Biochemist: Which surface of the target does the binder cover?

Structural biologist: A mostly helical face, where exposed hydrophobic side chains lie among charged ones. The target is a Pyrobaculum signal-transduction protein containing cAMP-binding and CBS domains, though this sequence may be only part of it. Every structure and binding outcome here is a computed estimate, not a measurement.

Biochemist: The target sequence is: MKVKSLASTPAVTAPPETPIREIAAIMVRRRIGLVVLTRSEELVGVISERDIVRAVAQDIDMAKPAETIATRHVVTIDAEADIKEAVALFRRHNIRHLVVVNKGQIYGVLSIRDLVREKELLAGLEEYATVQADALWIVGD

The starting design, a 66-residue minibinder with three helices, is: SSNLTPEERERFEKIAKVFKKLFKKAKENPEDELSVDDILAIGLAVIMSEFGDNEELFKEFEKLAQ

Predicted structure:
């Protein structure tokens, strides 16, 4: 199965100067776990829910620009890649989201949650849906 | 076995039970849209999401596809 079949499109983006508090508000409003930071359509970093939780735990001022806590080493995957490659990247880098690119452009975001969105798989994973809901609100490890 | 709490072990076993059924279905139906390899990839992503980077647990889960 190809990454593009499961990716969330378009990627939700924000300027790197956007306050951390506003990034969190975007995540709640859009029901997403990752915001891509762009400057002039160029990828400069990402912010995850995990990054915000860490910033809160470190008592970082939520009025600071998102770029101050952003992940700069962004892991990407081609939209035409197989989902097995996406899983390998999630494991290798200990991450829960990938920026999906197509023809050198930001296409979307693939999350571990997106892998479970397959309708017949979700029907078979009744107990898993409960576990995934818990995982979305708990910082793992 | 891995260094899971009793609650984590119980959750792992519930996930494993669901995926055992999915692996069996996929092996019996090779023309289905989701292959054994697709289901394995999804399952490993689920295990990583729930339990973090735990190579012993990944190996334990991979055996379910065999």
């Amino acid at each position: 199965m190809k990454v593009k079949s499961l990716a969330s499109t378009p990627a939700v983006t924000a300027p790197p100067e956007t306050p951390i508090r506003e990034i969190a508000a975007i995540m709640v409003r859009r029901r997403i776990g990752l915001v891509v930071l762009t400057r002039s359509e160029e990828l400069v970093g990402v912010i995850s829910e995990r990054d915000i939780v860490r910033a809160v735990a470190q008592d970082i001022d939520m009025a600071k620009p998102a770029e101050t806590i952003a992940t700069r080493h962004v892991v990407t995957i081609d939209a035409e890649a197989d989902i097995k490659e996406a899983v390998a990247l999630f494991r290798r880098h200990n991450i829960r989201h990938l920026v999906v690119v197509n023809k050198g452009q930001i296409y979307g975001v693939l999350s571990i949650r997106d892998l479970v969105r397959e309708k017949e798989l979700l029907a078979g994973l009744e107990e898993y849906a409960t576990v995934q809901a818990d995982a979305l609100w708990i910082v793992g490890d | 076995s891995s260094n899971l709490t009793p609650e984590e072990r119980e959750r792992f076993e519930k996930i494993a039970k669901v995926f055992k059924k999915l692996f069996k279905k996929a092996k019996e139906n090779p023309e289905d849209e989701l292959s054994v390899d697709d289901i394995l990839a999804i399952g490993l992503a689920v295990i990583m999401s729930e339990f973090g980077d735990n190579e012993e647990l990944f190996k334990e889960f991979e055996k379910l596809a065999q």

Each round edits the parent, the best design so far. What does K14F/E55I do?

Structural biologist: K14, in helix 1, has no stable contact, while E55, in helix 3, forms a salt bridge with the target's R91. The pair is predicted to impair binding and is dropped. No reliable pose emerges. Losing the salt bridge is a plausible cause, but the two edits cannot be separated.

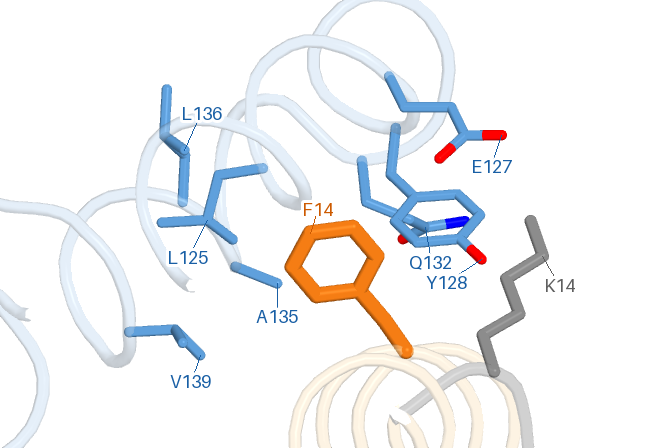
K14F near the target's Y128, Q132 and A135, with the old side chain gray, the new one orange and target residues blue. In every panel, a dashed line is a polar contact in that particular model; the text counts only contacts that most of the models share.

Biochemist: What about F58L, in helix 3?

Structural biologist: F58 rests against the target's R91. Leucine is predicted to improve binding greatly, and this becomes the parent. L58 still touches R91, but the binder shifts. Its L44 meets the target's V87, its D53 meets N94, and its M48 gains a backbone hydrogen bond to R96, while its L22 and L34 leave L121 and M1. The smaller side chain probably lets helix 2 settle more favorably.

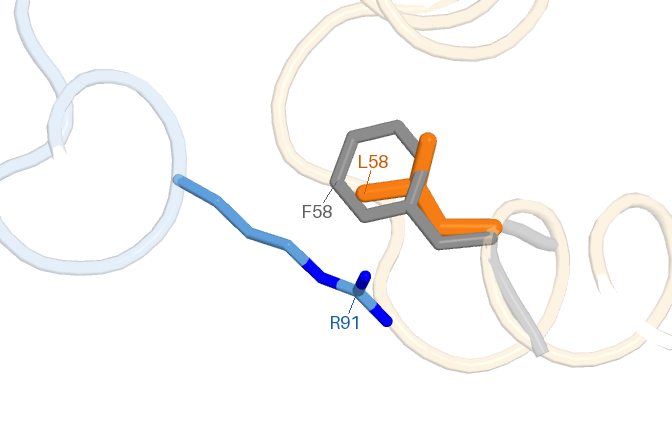
F58L beside the target's R91, with the old binder laid onto the new pose.

Biochemist: And A45D, in helix 2?

Structural biologist: A45 sits against the target's L115. Aspartate is predicted to impair binding severely, and no convincing pose remains. A carboxylate in this hydrophobic patch would probably shed water without finding a compensating partner.

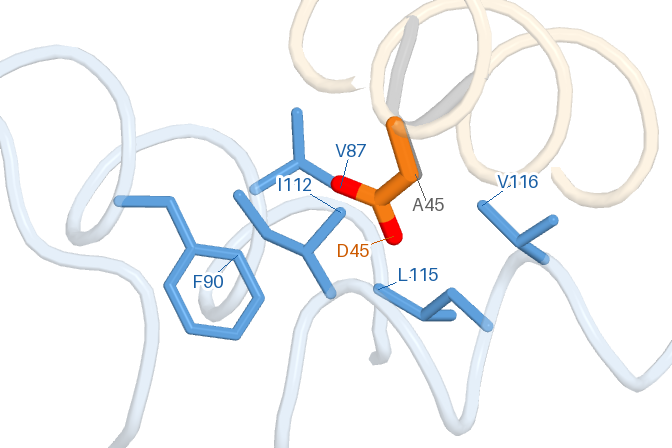
A45D laid onto the parent's pose, near the target's V87, F90, I112 and L115.

Biochemist: One turn earlier, what happens with A41L?

Structural biologist: A41 nestles against the target's I83 and K84. This edit is also predicted to impair binding sharply, leaving the binder's placement uncertain. Leucine suits a hydrophobic neighbor chemically, so its bulk is the likelier problem.

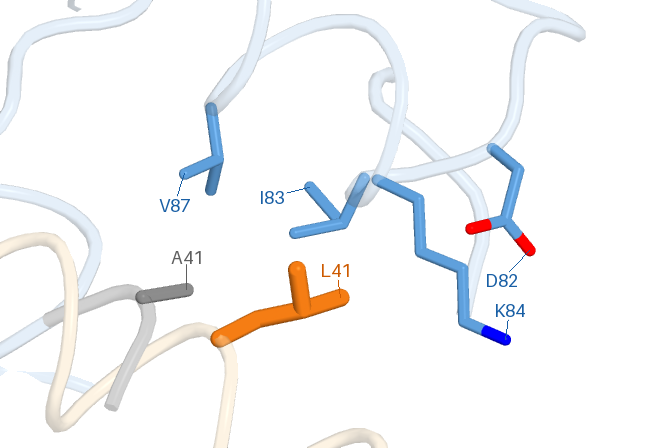
A41L beside the target's I83, K84 and V87.

Biochemist: How does D32L fare?

Structural biologist: D32 lies in the loop before helix 2, without a lasting target contact. Predicted binding is essentially unchanged, so the parent stays. Leucine finds no partner either, which probably explains the indifference.

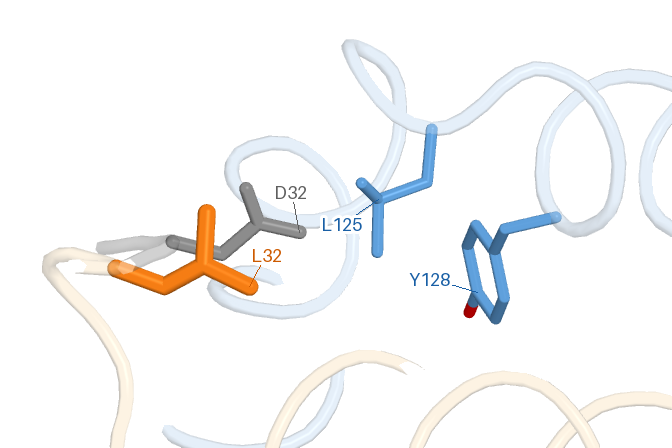
D32L with the target's L125 and Y128.

Biochemist: And K21H, in helix 1?

Structural biologist: K21 hydrogen-bonds to the target's Q132. Histidine is predicted to leave binding about the same and is not kept. It touches and hydrogen-bonds to the target's E127 instead, apparently trading one polar contact for another of similar worth.

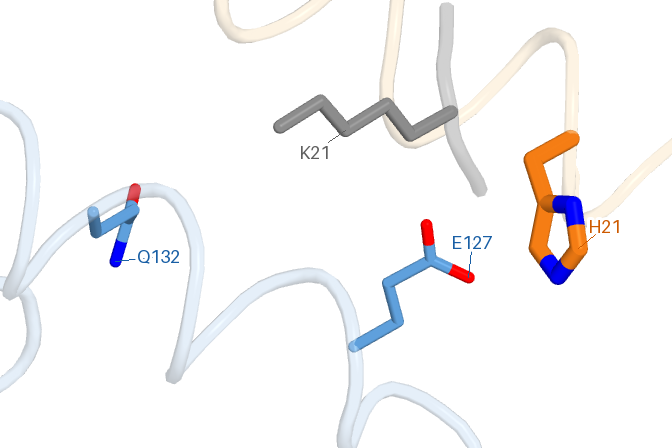
K21H with the target's E127 and Q132.

Biochemist: What about A41Q/E50V, both in helix 2?

Structural biologist: A41 contacts the target's I83 and K84, while E50 has no regular partner. Together the edits are predicted to impair binding heavily, with no dependable pose. Crowding at position 41 would fit the leucine result, although E50V may contribute.

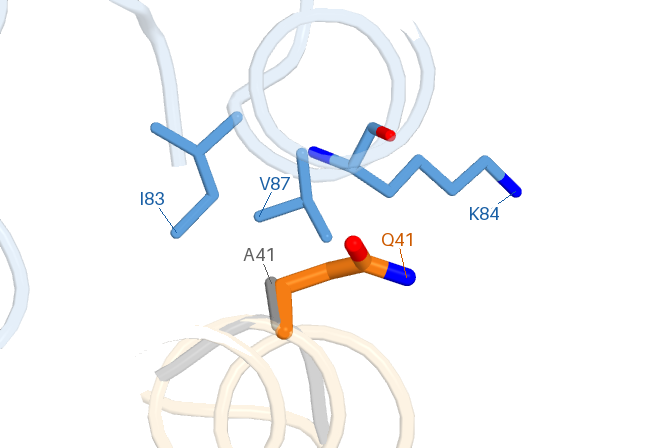
A41Q laid onto the parent's pose, beside the target's I83, K84 and V87.

Biochemist: Along the same helix, I42Q/V46T?

Structural biologist: I42 only grazes the target's L115, E118 and L122, and V46 lies against V116. The pair is predicted to impair binding greatly, and the binder has no clear placement. Both edits add polar groups to a hydrophobic face, which likely weakens its packing, though neither can be singled out.

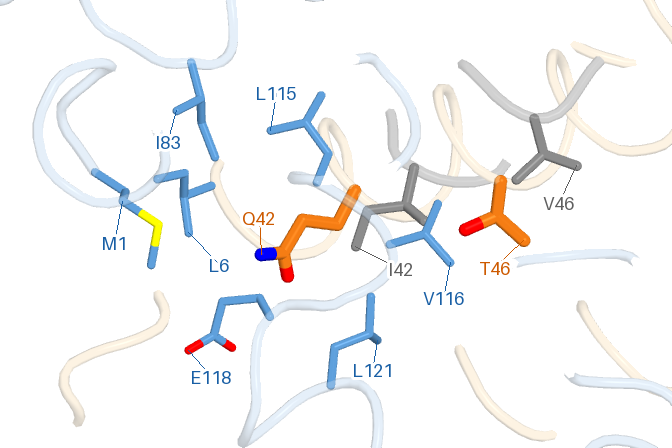
I42Q/V46T near the target's I83, L115, V116, E118 and L121.

Biochemist: What does N29Y do?

Structural biologist: N29, in the loop after helix 1, makes no consistent contact with the target. Tyrosine is predicted to impair binding severely, leaving no trustworthy pose. The contacts do not explain this.

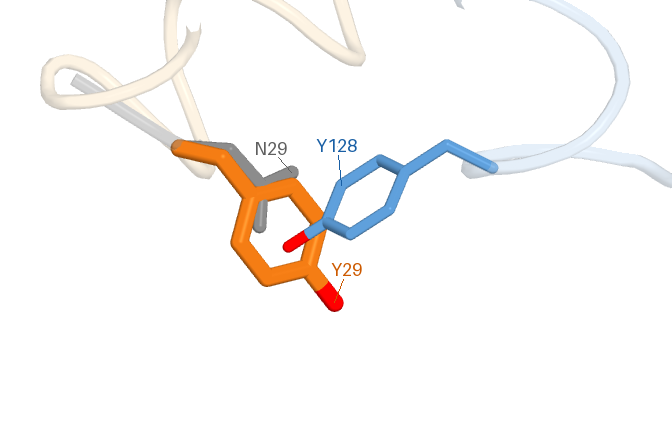
N29Y laid onto the parent's pose, with the target's Y128.

Biochemist: And L44F, in helix 2?

Structural biologist: L44 leans on the target's V87. Phenylalanine is predicted to impair binding by a wide margin, again without a settled pose. The position stays hydrophobic, so the broad, rigid ring may simply fit poorly. The parent still carries only F58L.

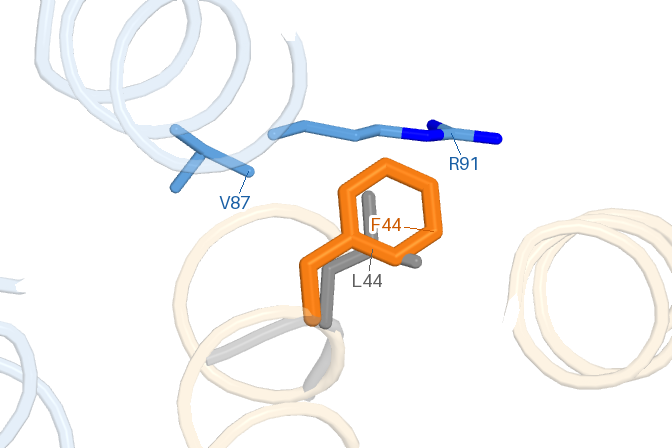
L44F laid onto the parent's pose, near the target's V87 and R91.

Biochemist: How about D53N, in the loop between helices 2 and 3?

Structural biologist: D53 touches the target's N94. Asparagine is predicted to improve binding and joins the parent. N53 contacts both R91 and N94 on the target, hydrogen-bonding to N94 and to the backbone of R91. An amide can donate hydrogen bonds where a carboxylate only accepts them, which probably suits this site.

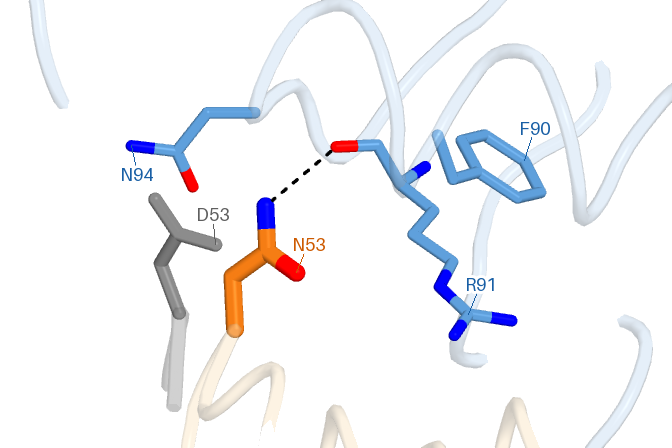
D53N with the target's F90, R91 and N94.

Biochemist: In helix 1, what comes of F19M/K25F?

Structural biologist: Neither F19 nor K25 holds a target contact in this parent. The pair is predicted to impair binding greatly and is discarded. F25 reaches the target's Y128, the binder's I42 meets E118, and M19 has no partner. Those gains cannot explain the loss. Replacing F19 might disturb the binder's own packing, but that edit is not isolated.

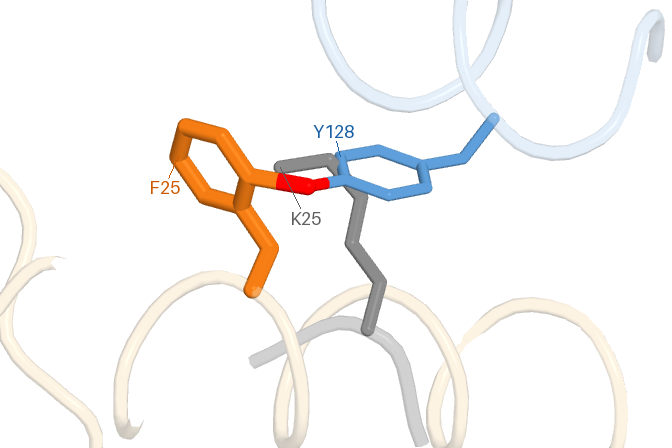
K25F beside the target's Y128.

Biochemist: And R11I, earlier in that helix?

Structural biologist: R11 has no persistent partner on the target. Predicted binding hardly changes, so the edit is left behind. I11 touches the target's A135, and the binder's I42 meets E118, but these contacts seem to add little.

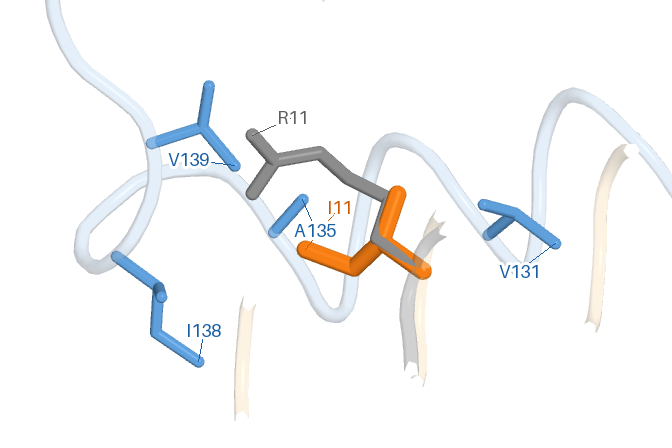
R11I near the target's V131, A135, I138 and V139, with the old binder laid onto the new pose.

Biochemist: What about E33V, in the loop before helix 2?

Structural biologist: E33 makes no stable contact in this parent. The edit is predicted to be neutral for binding and is not adopted. Valine has no steady partner either, and a new contact between the binder's I15 and the target's W137 brings no evident benefit.

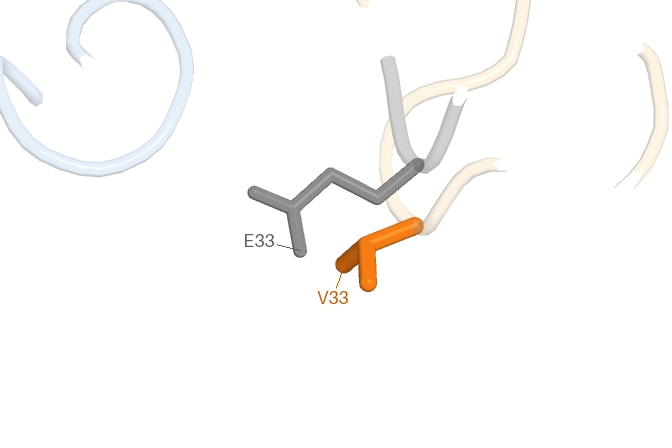
E33V, with no target residue close enough to be drawn.

Biochemist: Suppose it comes with an edit in helix 2, as E33V/S49I?

Structural biologist: E33 is unengaged, and S49 just brushes the target's R96, I112 and V116. This combination is predicted to improve binding, and both edits enter the parent. I49 fits against the target's I112, R113 and V116, and V33 now touches E120. The binder's A45 and M48 also reach I112, and its I42 meets E118. Since E33V alone is neutral, isoleucine filling out the hydrophobic patch is the likely driver, though the edits could cooperate.

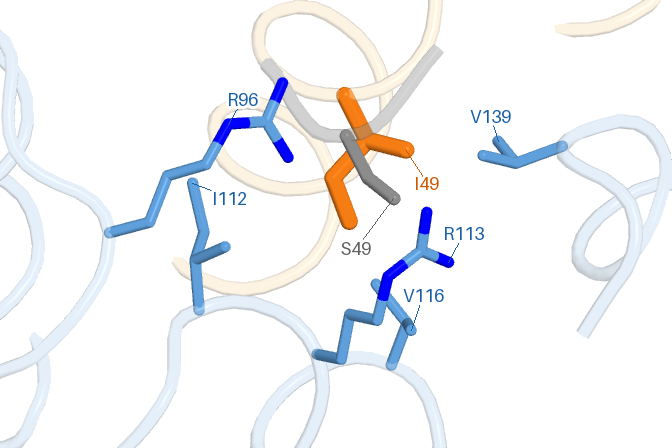
S49I with the target's R96, I112, R113 and V116.

Biochemist: On this parent, what does A41V do?

Structural biologist: A41 now rests on the target's I83. Valine is predicted to impair binding strongly and is rejected. It touches the target's I83, K84 and V87, but the binder's D38 loses its packing and hydrogen bond with the target's M1, and also leaves the like-charged D82. Even modest extra bulk seems to displace this end of the helix, consistent with the leucine and glutamine variants.

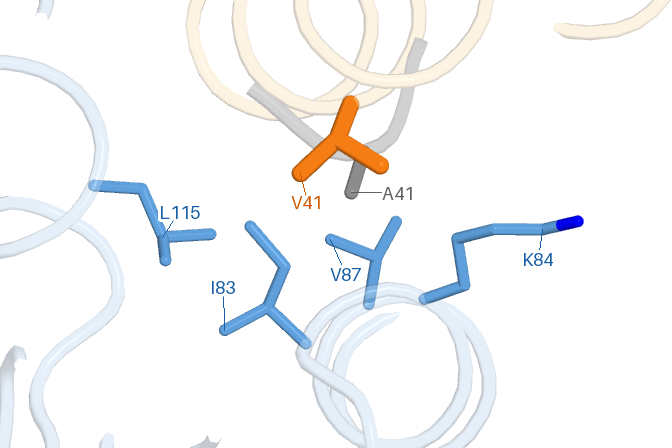
A41V among the target's I83, K84, V87 and L115.

Biochemist: And L34H, just before helix 2?

Structural biologist: L34 lies against the target's E120 and L121. Histidine makes little difference to predicted binding, so leucine stays. H34 keeps both contacts, adds the target's E118, and hydrogen-bonds to E118 and the backbone of L121. The binder's L22 also reaches Y128. The new bonds may only repay the cost of taking a polar ring out of water.

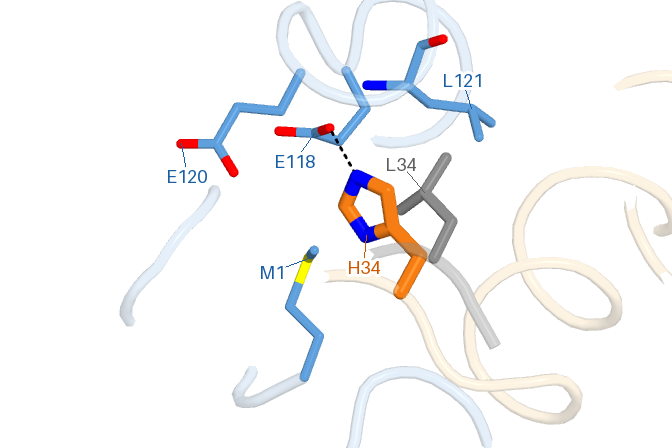
L34H with the target's E118, E120 and L121.

Biochemist: What happens with I49H/E62R?

Structural biologist: I49 contacts the target's I112, R113 and V116, while E62, in helix 3, forms a salt bridge with R91. The pair is predicted to impair binding severely, with no credible pose, and is dropped. One edit makes a hydrophobic contact more polar and the other puts positive charge near an arginine, so either could be responsible.

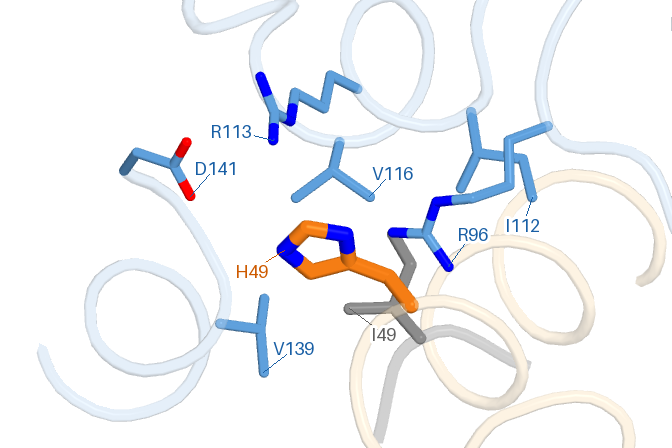
I49H near the target's R96, I112, R113 and V116.

Biochemist: Which design is best overall?

Structural biologist: The one carrying E33V/S49I/D53N/F58L, which has a confidently modelled interface and is predicted to bind far better than the start. Its sequence is: SSNLTPEERERFEKIAKVFKKLFKKAKENPEDVLSVDDILAIGLAVIMIEFGNNEELLKEFEKLAQ

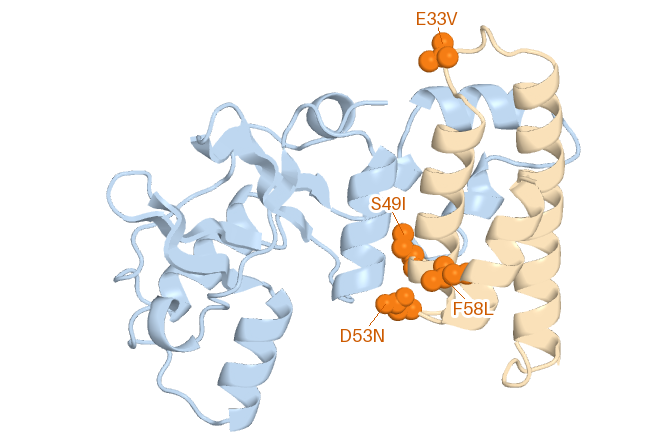
The final complex, with the target pale blue, the binder pale orange and the side chains that differ from the start as orange spheres.

Biochemist: So what does this target want from a binder?

Structural biologist: The predictions favor a closely fitted, hydrophobic face on helix 2. That means small alanines at binder positions 41 and 45, against the target's I83, I112 and L115. Around them, aliphatic side chains at 42, 44, 46 and 49 cover the target's L121, V87, V116 and I112, while the binder's M48 reaches F90.

Around the target's R91, they favor leucine over phenylalanine at binder position 58 and a hydrogen-bonding amide at 53. The binder's E55 and E62 form salt bridges there and look worth keeping, though neither is edited alone. At the other end, the binder's D37 pairs with the target's K84, and its D38 hydrogen-bonds to M1.

They disfavor extra bulk at binder positions 41 and 44, charge at 45, tyrosine at 29 and, less certainly, polar side chains at 42, 46 and 49. New contacts from helix 1 or position 34 bring no predicted gain by themselves, so the fit of helix 2 appears to matter most.